Engineering a nanobody against Migration and invasion enhancer 1

The target was Migration and invasion enhancer 1: MESKLNEKHKVNVDIEYCGVCDFKRQCNELKTFLENSSSDADVSCTVGRRGAFEVKINNVLVHSKLQTIAFPDHQDIADNVKLCKEGKEMKSVKQQTITDCCIS

The starting nanobody, numbered sequentially along its chain, was: QVQLVESGGGLVQAGGSLRLSCAASGSISDFQNVGWYRQAPGKQREVVATSNIYGTPYYADSVKGRFTISRDNDKNTVDLQMNNLKPEDTADYYCRAVRLDSSGTYRTYWGQGTQVTVSS

Predicted complex (target, then binder):
Amino acid sequence: MESKLNEKHKVNVDIEYCGVCDFKRQCNELKTFLENSSSDADVSCTVGRRGAFEVKINNVLVHSKLQTIAFPDHQDIADNVKLCKEGKEMKSVKQQTITDCCIS
Amino acid sequence: QVQLVESGGGLVQAGGSLRLSCAASGSISDFQNVGWYRQAPGKQREVVATSNIYGTPYYADSVKGRFTISRDNDKNTVDLQMNNLKPEDTADYYCRAVRLDSSGTYRTYWGQGTQVTVSS
């Protein structure tokens, strides 16, 4: 029981991104942010569906650009990685401000 | 709170089939993730198959092409059709659901498990 808490709290962050949309840059930016914030997460960037930027943490989809049209808040992703490493429940992820079609 | 009850486990010969069912005490239509995990004696619990809120399935490599997950939002059930079973599939199988609650917290619910034994 106790041994699962020490070394079994491995965190996987899986990101599906749109290759033709040039979202590899956004995936690399999030990956770098997570590496600077958390050293234990395994972050994977994989080419996928057109328009995608879909973030799963331990198989739970926590952000969908296909649904929200926005990129995810990086700090919220990092906070969820920390929560997962501590065996705690994750929190919802805020969206970055959408600036590509709106004046703010 | 959500209660999950698994059924359909049992003893089956290699090459056979079983269908596991997970009945939820409430609506599953807004669950971020529902699925099946398994744990063999002495091993870590591992993901078998999941379905996200948009209906997109995920399968572990060891079960692709043999297992099929289905979600029925009208019956509030999550089923796992297991075909061409192998002795390596022997494990306790657990239903798992993840829901985003009104406070913005992802809540995880587990069933009690159902035993699957595949004899060679």

All structures and changes in binding described here were predicted by computation, and none was measured.

The first round made the replacements Y58E/L100H/G104M. In the binder, Tyr58 had grazed target Asn59, Leu100 had rested on target Ser92, and Gly104 had shared a backbone hydrogen bond with that serine. Predicted affinity fell sharply, and the starting design remained the parent. The variant could not be placed reliably on the target, and no single replacement could be blamed.

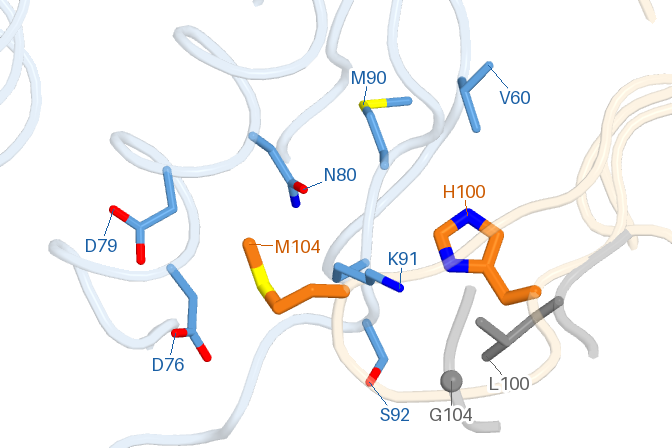
G104M and L100H overlaid on the parent's pose near target Met90, Lys91 and Ser92, with old side chains gray, new ones orange and target residues blue. Each close-up shows one of several predicted models, with close polar atoms joined by dashes; some don't hold up in repeat predictions, and the text doesn't count them.

Round two tried T56D in CDR2, where the threonine had made no lasting contact. Predicted affinity rose, and the variant became the parent. The new aspartate formed a salt bridge with target Arg49, so complementary charge was the likely reason.

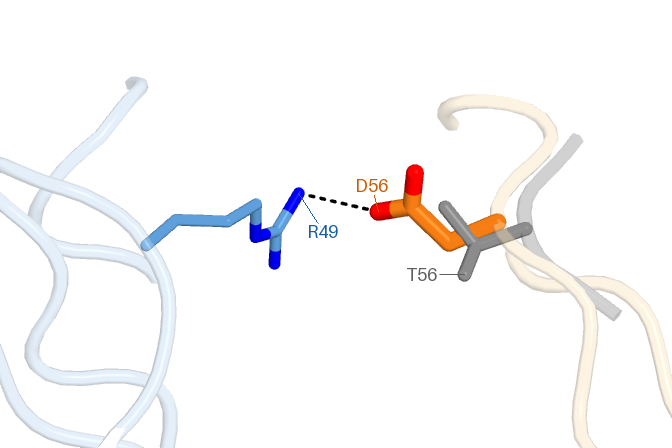
T56D beside target Arg49.

Next came Y58L/R96L/R107K. The old side chains had made only glancing contacts: Tyr58 with target Lys56 and Asn59, Arg96 with target Asn58 and Val60, and Arg107 with target Glu89. By the model, the variant was far less likely to bind. No dependable complex emerged, which such light contacts did not readily explain.

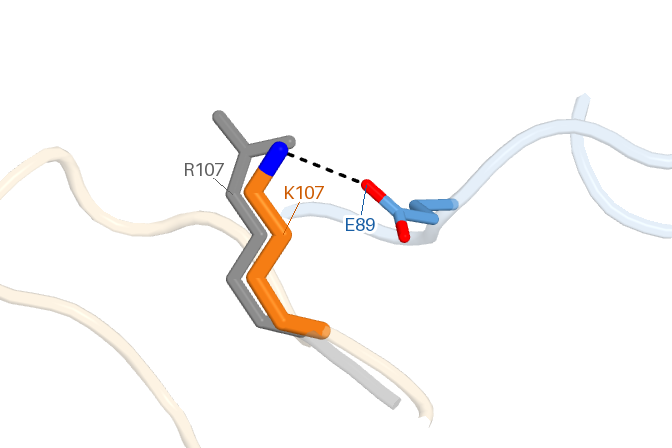
R107K beside target Glu89.

Round four made N33L in CDR1, replacing an asparagine that had hydrogen-bonded to the backbone of target Asn59. This was predicted to impair binding severely. The binding arrangement became uncertain, perhaps because this parent relied on a bond that a leucine side chain cannot make.

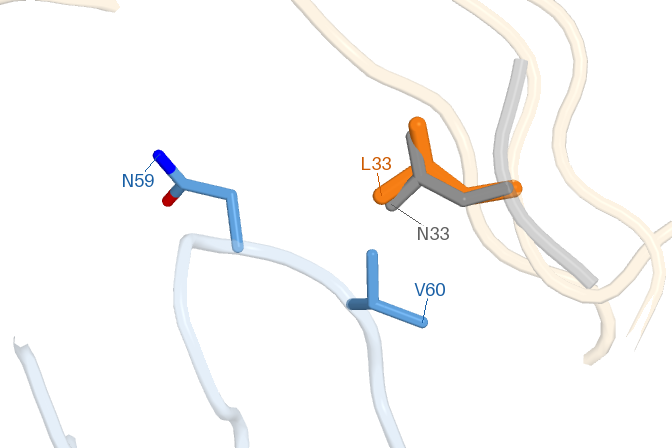
N33L overlaid on the parent's pose near target Asn59 and Val60.

Y54T/G104P replaced a tyrosine lying against target Leu61 and Gln67, along with the glycine bonded to target Ser92. Predicted affinity was much lower, and the variant had no convincing placement. Proline lacks an amide hydrogen and restricts the backbone, so it may have disrupted the pairing with the target, although it was not tested alone.

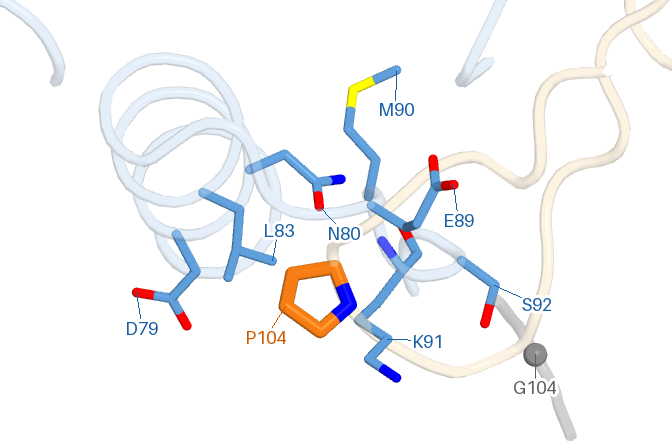
G104P overlaid on the parent's pose near target Met90, Lys91 and Ser92.

Round six, Y54T/D56G, removed the same tyrosine from target Leu61 and Gln67, together with the aspartate paired with target Arg49. Predicted affinity rose greatly, and this design became the parent. The smaller residues only brushed the target, but new contacts appeared nearby: binder Asn33 met target Val60, binder Thr50 met target Asn59, and binder Asn52 hydrogen-bonded to that residue's backbone. Shedding bulk may have let CDR2 settle closer, though the credit belonged to the pair.

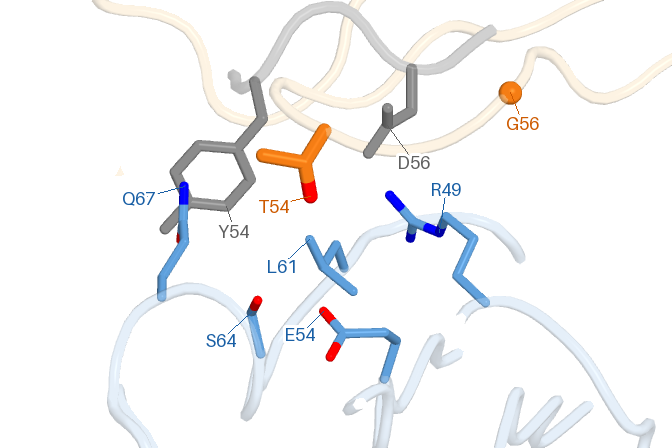
Y54T and D56G with target Arg49, Glu54, Leu61, Ser64 and Gln67.

Round seven combined N33L/Y58H/Y106F. Binder Asn33 had engaged target Asn59 and Val60, Tyr58 had leaned on target Asn59, and Tyr106 had covered target Val60, Val62, Met90 and Lys91. Predicted affinity fell. Leu33 kept its neighbours without the hydrogen bond, His58 and Thr50 loosened from target Asn59, and Phe106 lost target Val60. The cost may have been spread among these losses.

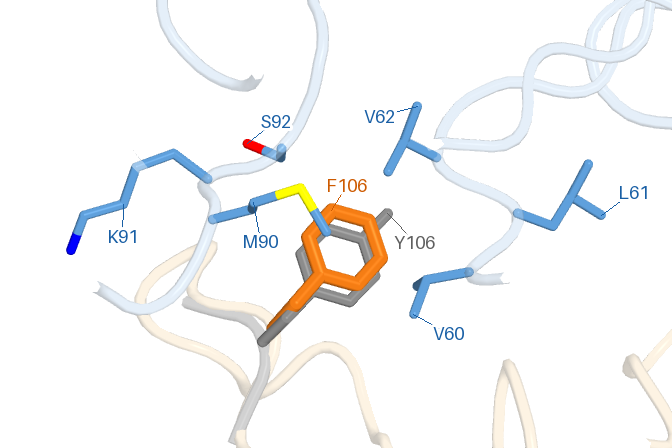
Y106F among target Val60, Val62, Met90 and Lys91.

N52F/T105R altered hydrogen-bonding residues of the binder: Asn52 had bonded to the target backbone at Asn59 and Leu61, and Thr105 to target Lys91. The pair was predicted to impair binding greatly. The phenylalanine lay against target Lys56 and Asn59 without those bonds, while the arginine brought positive charge close to target Lys91. Both lost bonding and repulsion were plausible causes.

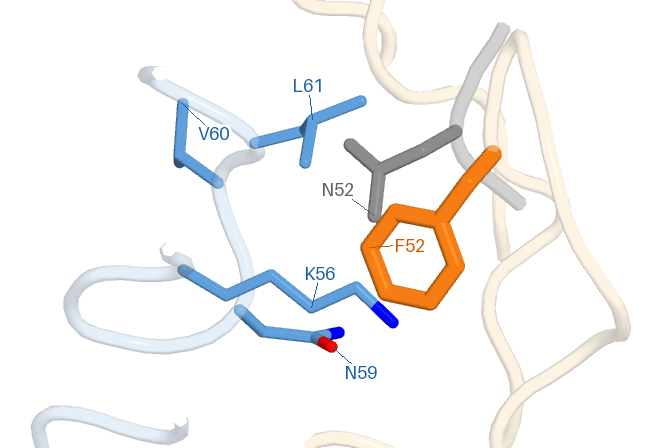
N52F with target Lys56, Asn59, Val60 and Leu61.

Round nine applied N33L alone to the current parent, whose asparagine bonded to the backbone of target Asn59 and touched target Val60. Predicted affinity dropped steeply. Leucine contacted both residues, but the binder shifted and its Thr50 left target Asn59. The hydrogen bond had probably helped to position this parent.

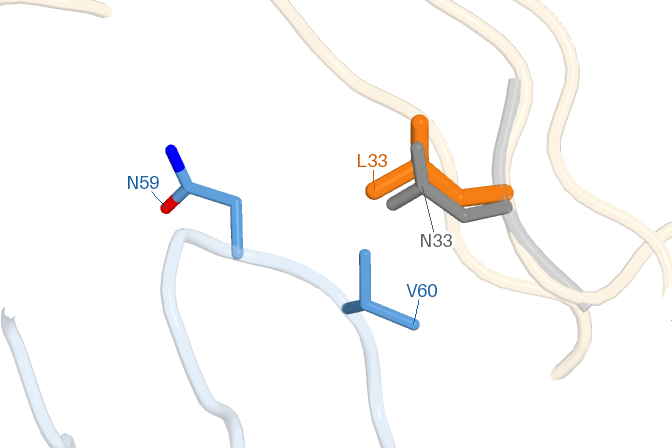
N33L beside target Asn59 and Val60.

N33I/R96V/Y106K changed that same asparagine, an arginine skimming target Val60, and the tyrosine covering target Val60, Val62, Met90 and Lys91. The model made binding far less likely and found no reliable arrangement. Lysine was probably ill suited to a largely nonpolar patch bordered by another lysine, though the other replacements could also have contributed.

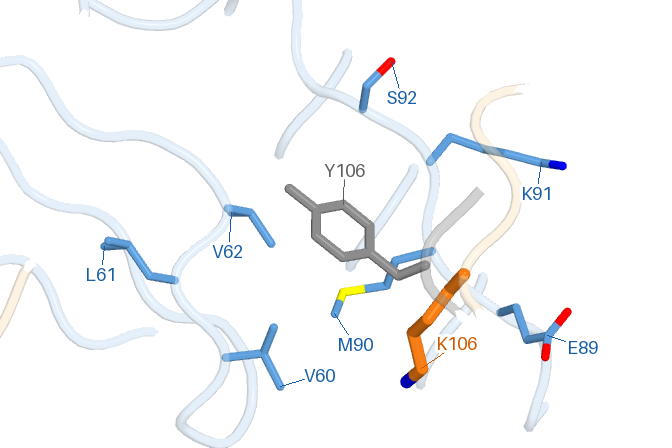
Y106K overlaid on the parent's pose near target Val60, Val62, Met90 and Lys91.

Round eleven tried N33L/G56D/Y106F. Binder Asn33 and Tyr106 had held the contacts just described, while Gly56 had lightly touched target Lys56. Predicted affinity was higher, and all three replacements passed into the new parent.

In a shifted pose, Asp56 formed a salt bridge with target Lys56, and its backbone bonded to target Asn59. Binder Thr50 and Asn52 also gained hydrogen bonds to that asparagine, although Asn52 left target Leu61. Leu33 lay against target Asn59 and Val60, and Phe106 kept the tyrosine's contacts. The rebuilt polar network may explain why a leucine that was costly alone was tolerated here.

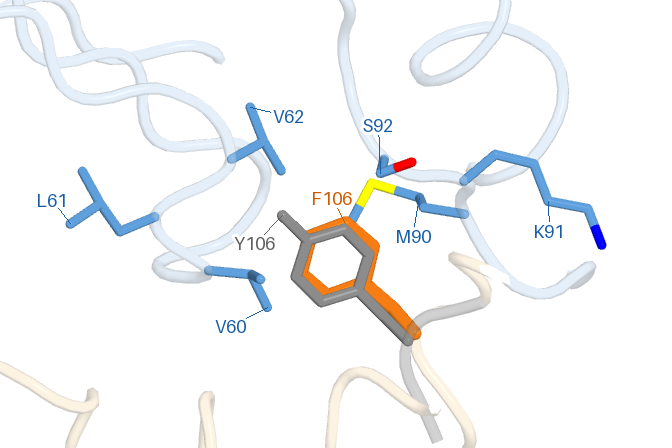
Y106F with target Val60, Val62, Met90 and Lys91.

D56L then exchanged the aspartate bonded to target Lys56 and Asn59 for a nonpolar residue of similar size. A large fall in predicted affinity followed. Leucine only grazed the lysine, the pose moved, and binder Thr50 and Asn52 lost their new hydrogen bonds. The salt bridge appeared to have supported the surrounding network.

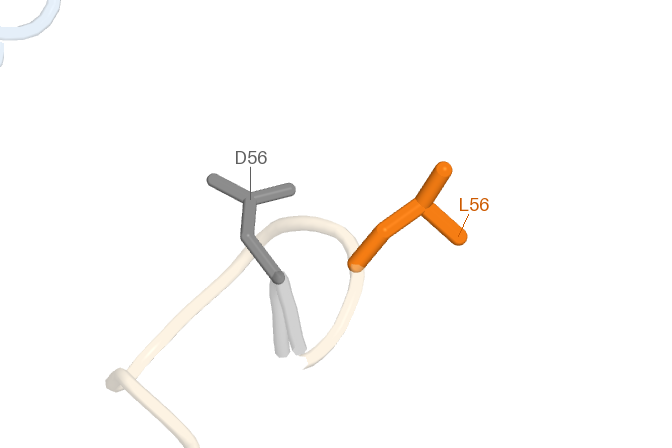
D56L with the parent overlaid on the new pose and no target residue near enough to draw.

Y58K replaced the binder tyrosine resting on target Asn59. Predicted affinity was lower. Lysine lay against the same residue, so the contacts offered no clear explanation, though a flexible chain may have been a poorer support than a flat ring.

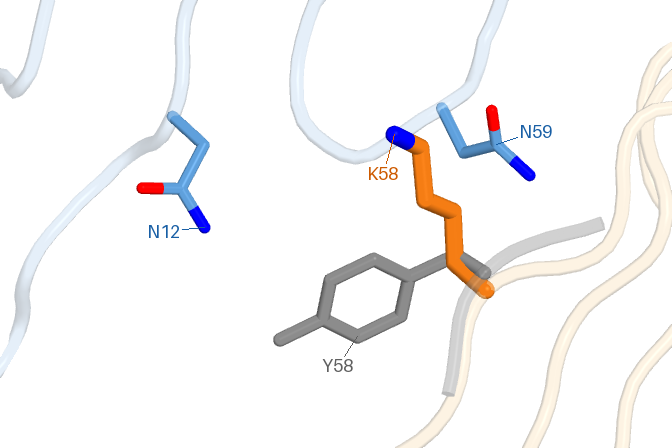
Y58K with target Asn12 and Asn59.

Round fourteen made Y58S/F106W/R107F. In the parent, Tyr58 had touched target Asn59, Phe106 had filled the patch around target Val62 and Met90, and Arg107 had formed a salt bridge with target Glu89. Predicted binding was greatly impaired, leaving no trustworthy pose. Lost packing, crowding by tryptophan and the missing charge were all possible causes.

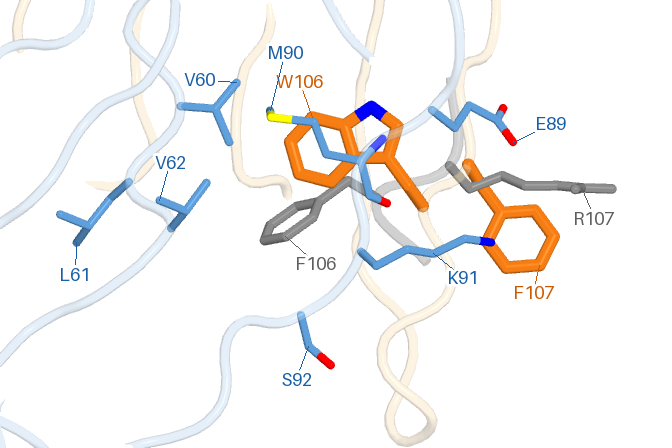
F106W and R107F overlaid on the parent's pose near target Val60, Val62, Glu89 and Met90.

L33M/T50N/Y58F changed the residues around target Asn59, which the leucine and tyrosine had flanked and the threonine had hydrogen-bonded. Predicted affinity fell markedly. Binder Asn50 and Phe58 preserved their predecessors' contacts, while Met33 retained only target Val60. These modest differences did not account for so large a loss.

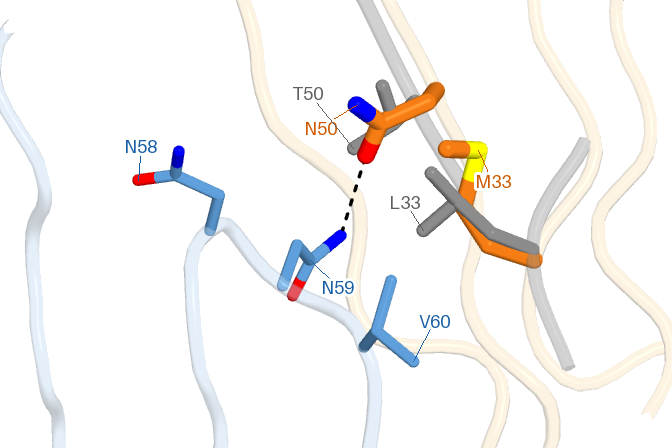
L33M and T50N with target Asn58, Asn59 and Val60.

P57R replaced a binder proline that had scarcely reached target Asn59. The variant was much less likely to bind, by the model. Arginine found no stable partner, and binder Thr50 and Asn52 lost their hydrogen bonds to target Asn59. The rigid proline had probably held CDR2 in shape for its neighbours.

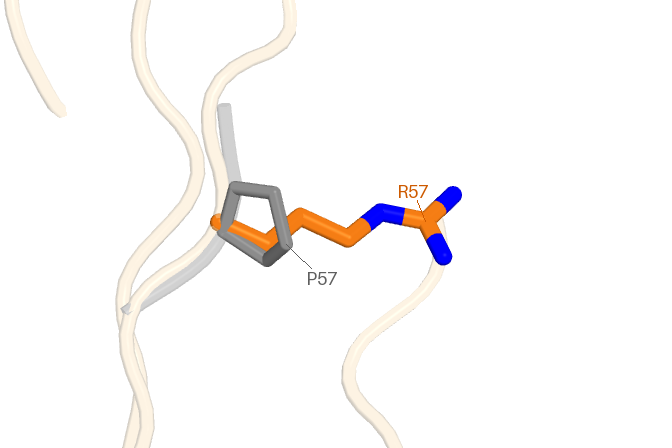
P57R with the parent overlaid on the new pose and no target residue within drawing range.

D56K reversed the charge of the binder residue paired with target Lys56 and bonded to target Asn59. Predicted affinity was far lower. The salt bridge vanished and the binder shifted, giving up hydrogen bonds to target Asn59 while gaining others to target Lys56 and Arg49. Since leucine had also fared badly here, losing the negative charge seemed sufficient explanation, with repulsion a possible addition.

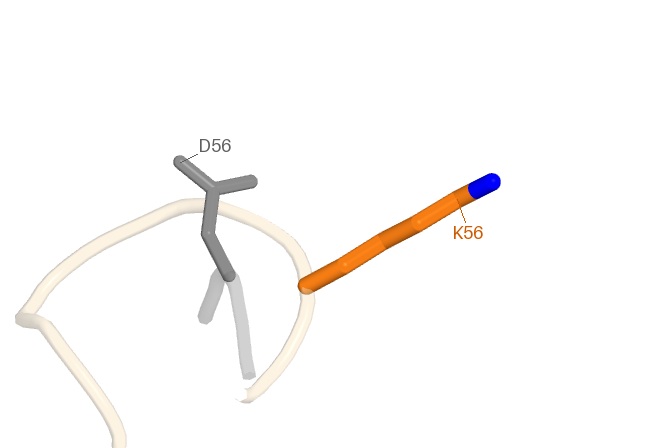
D56K with the parent overlaid on the new pose and no target residue close enough to show.

S51Y/F106Y changed a serine at the fringe of target Asn59 and the phenylalanine on target Val60, Val62, Met90 and Lys91. Predicted affinity fell steeply. Binder Tyr106 kept the same contacts and Tyr51 made no persistent ones, leaving the cause unclear. The added bulk at position 51 may have strained CDR2.

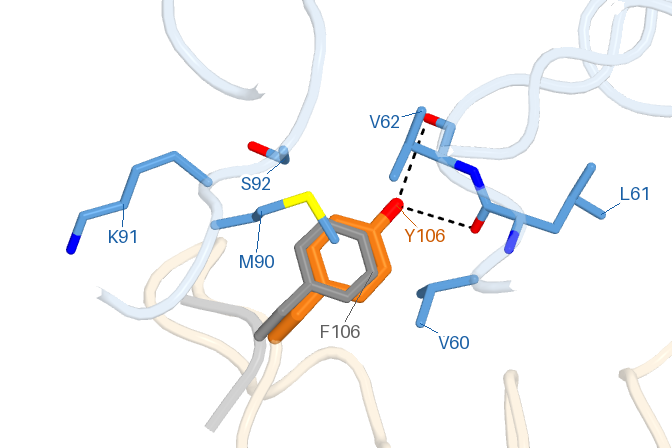
F106Y among target Val60, Val62, Met90 and Lys91.

The best design came from round eleven and carried N33L/Y54T/T56D/Y106F relative to the start, with much higher predicted affinity: QVQLVESGGGLVQAGGSLRLSCAASGSISDFQLVGWYRQAPGKQREVVATSNITGDPYYADSVKGRFTISRDNDKNTVDLQMNNLKPEDTADYYCRAVRLDSSGTFRTYWGQGTQVTVSS

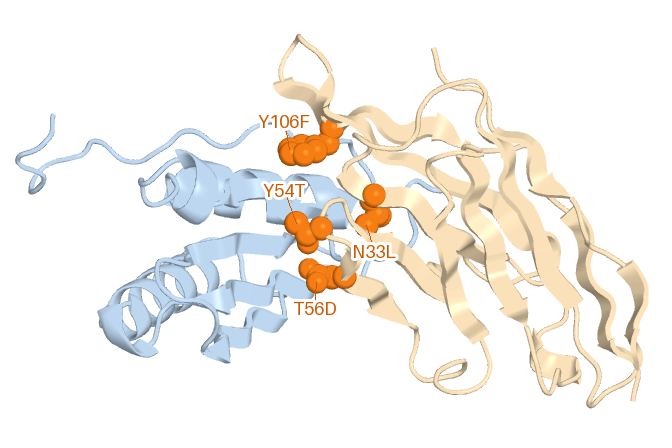
The final complex, with the target pale blue, the binder pale orange and side chains that differ from the start as orange spheres.

The predictions favored a binder that held this target in two places. Around target Asn59, they favored hydrogen bonding from binder Thr50 and Asn52, packing from Tyr58, and an acidic residue at 56 facing target Lys56. Pro57 appeared to brace this loop, and the best designs had a small threonine at 54. Leucine at 33 was tolerated only alongside Asp56 and Phe106. In CDR3, the favored designs laid phenylalanine or tyrosine at 106 across target Val60, Val62, Met90 and Lys91, and paired the backbones of Gly104 and residue 106 with target Ser92 and Met90. Binder Thr105 bonded to target Lys91, and Arg107 paired with target Glu89.

The clearest changes to avoid, by the model, were leucine or lysine at binder position 56, arginine at 57, lysine at 58, and N33L on its own. Evidence from combined replacements also weighed, less directly, against bulky rings at 51 or 52, proline at 104, and positive charge at 105 or 106.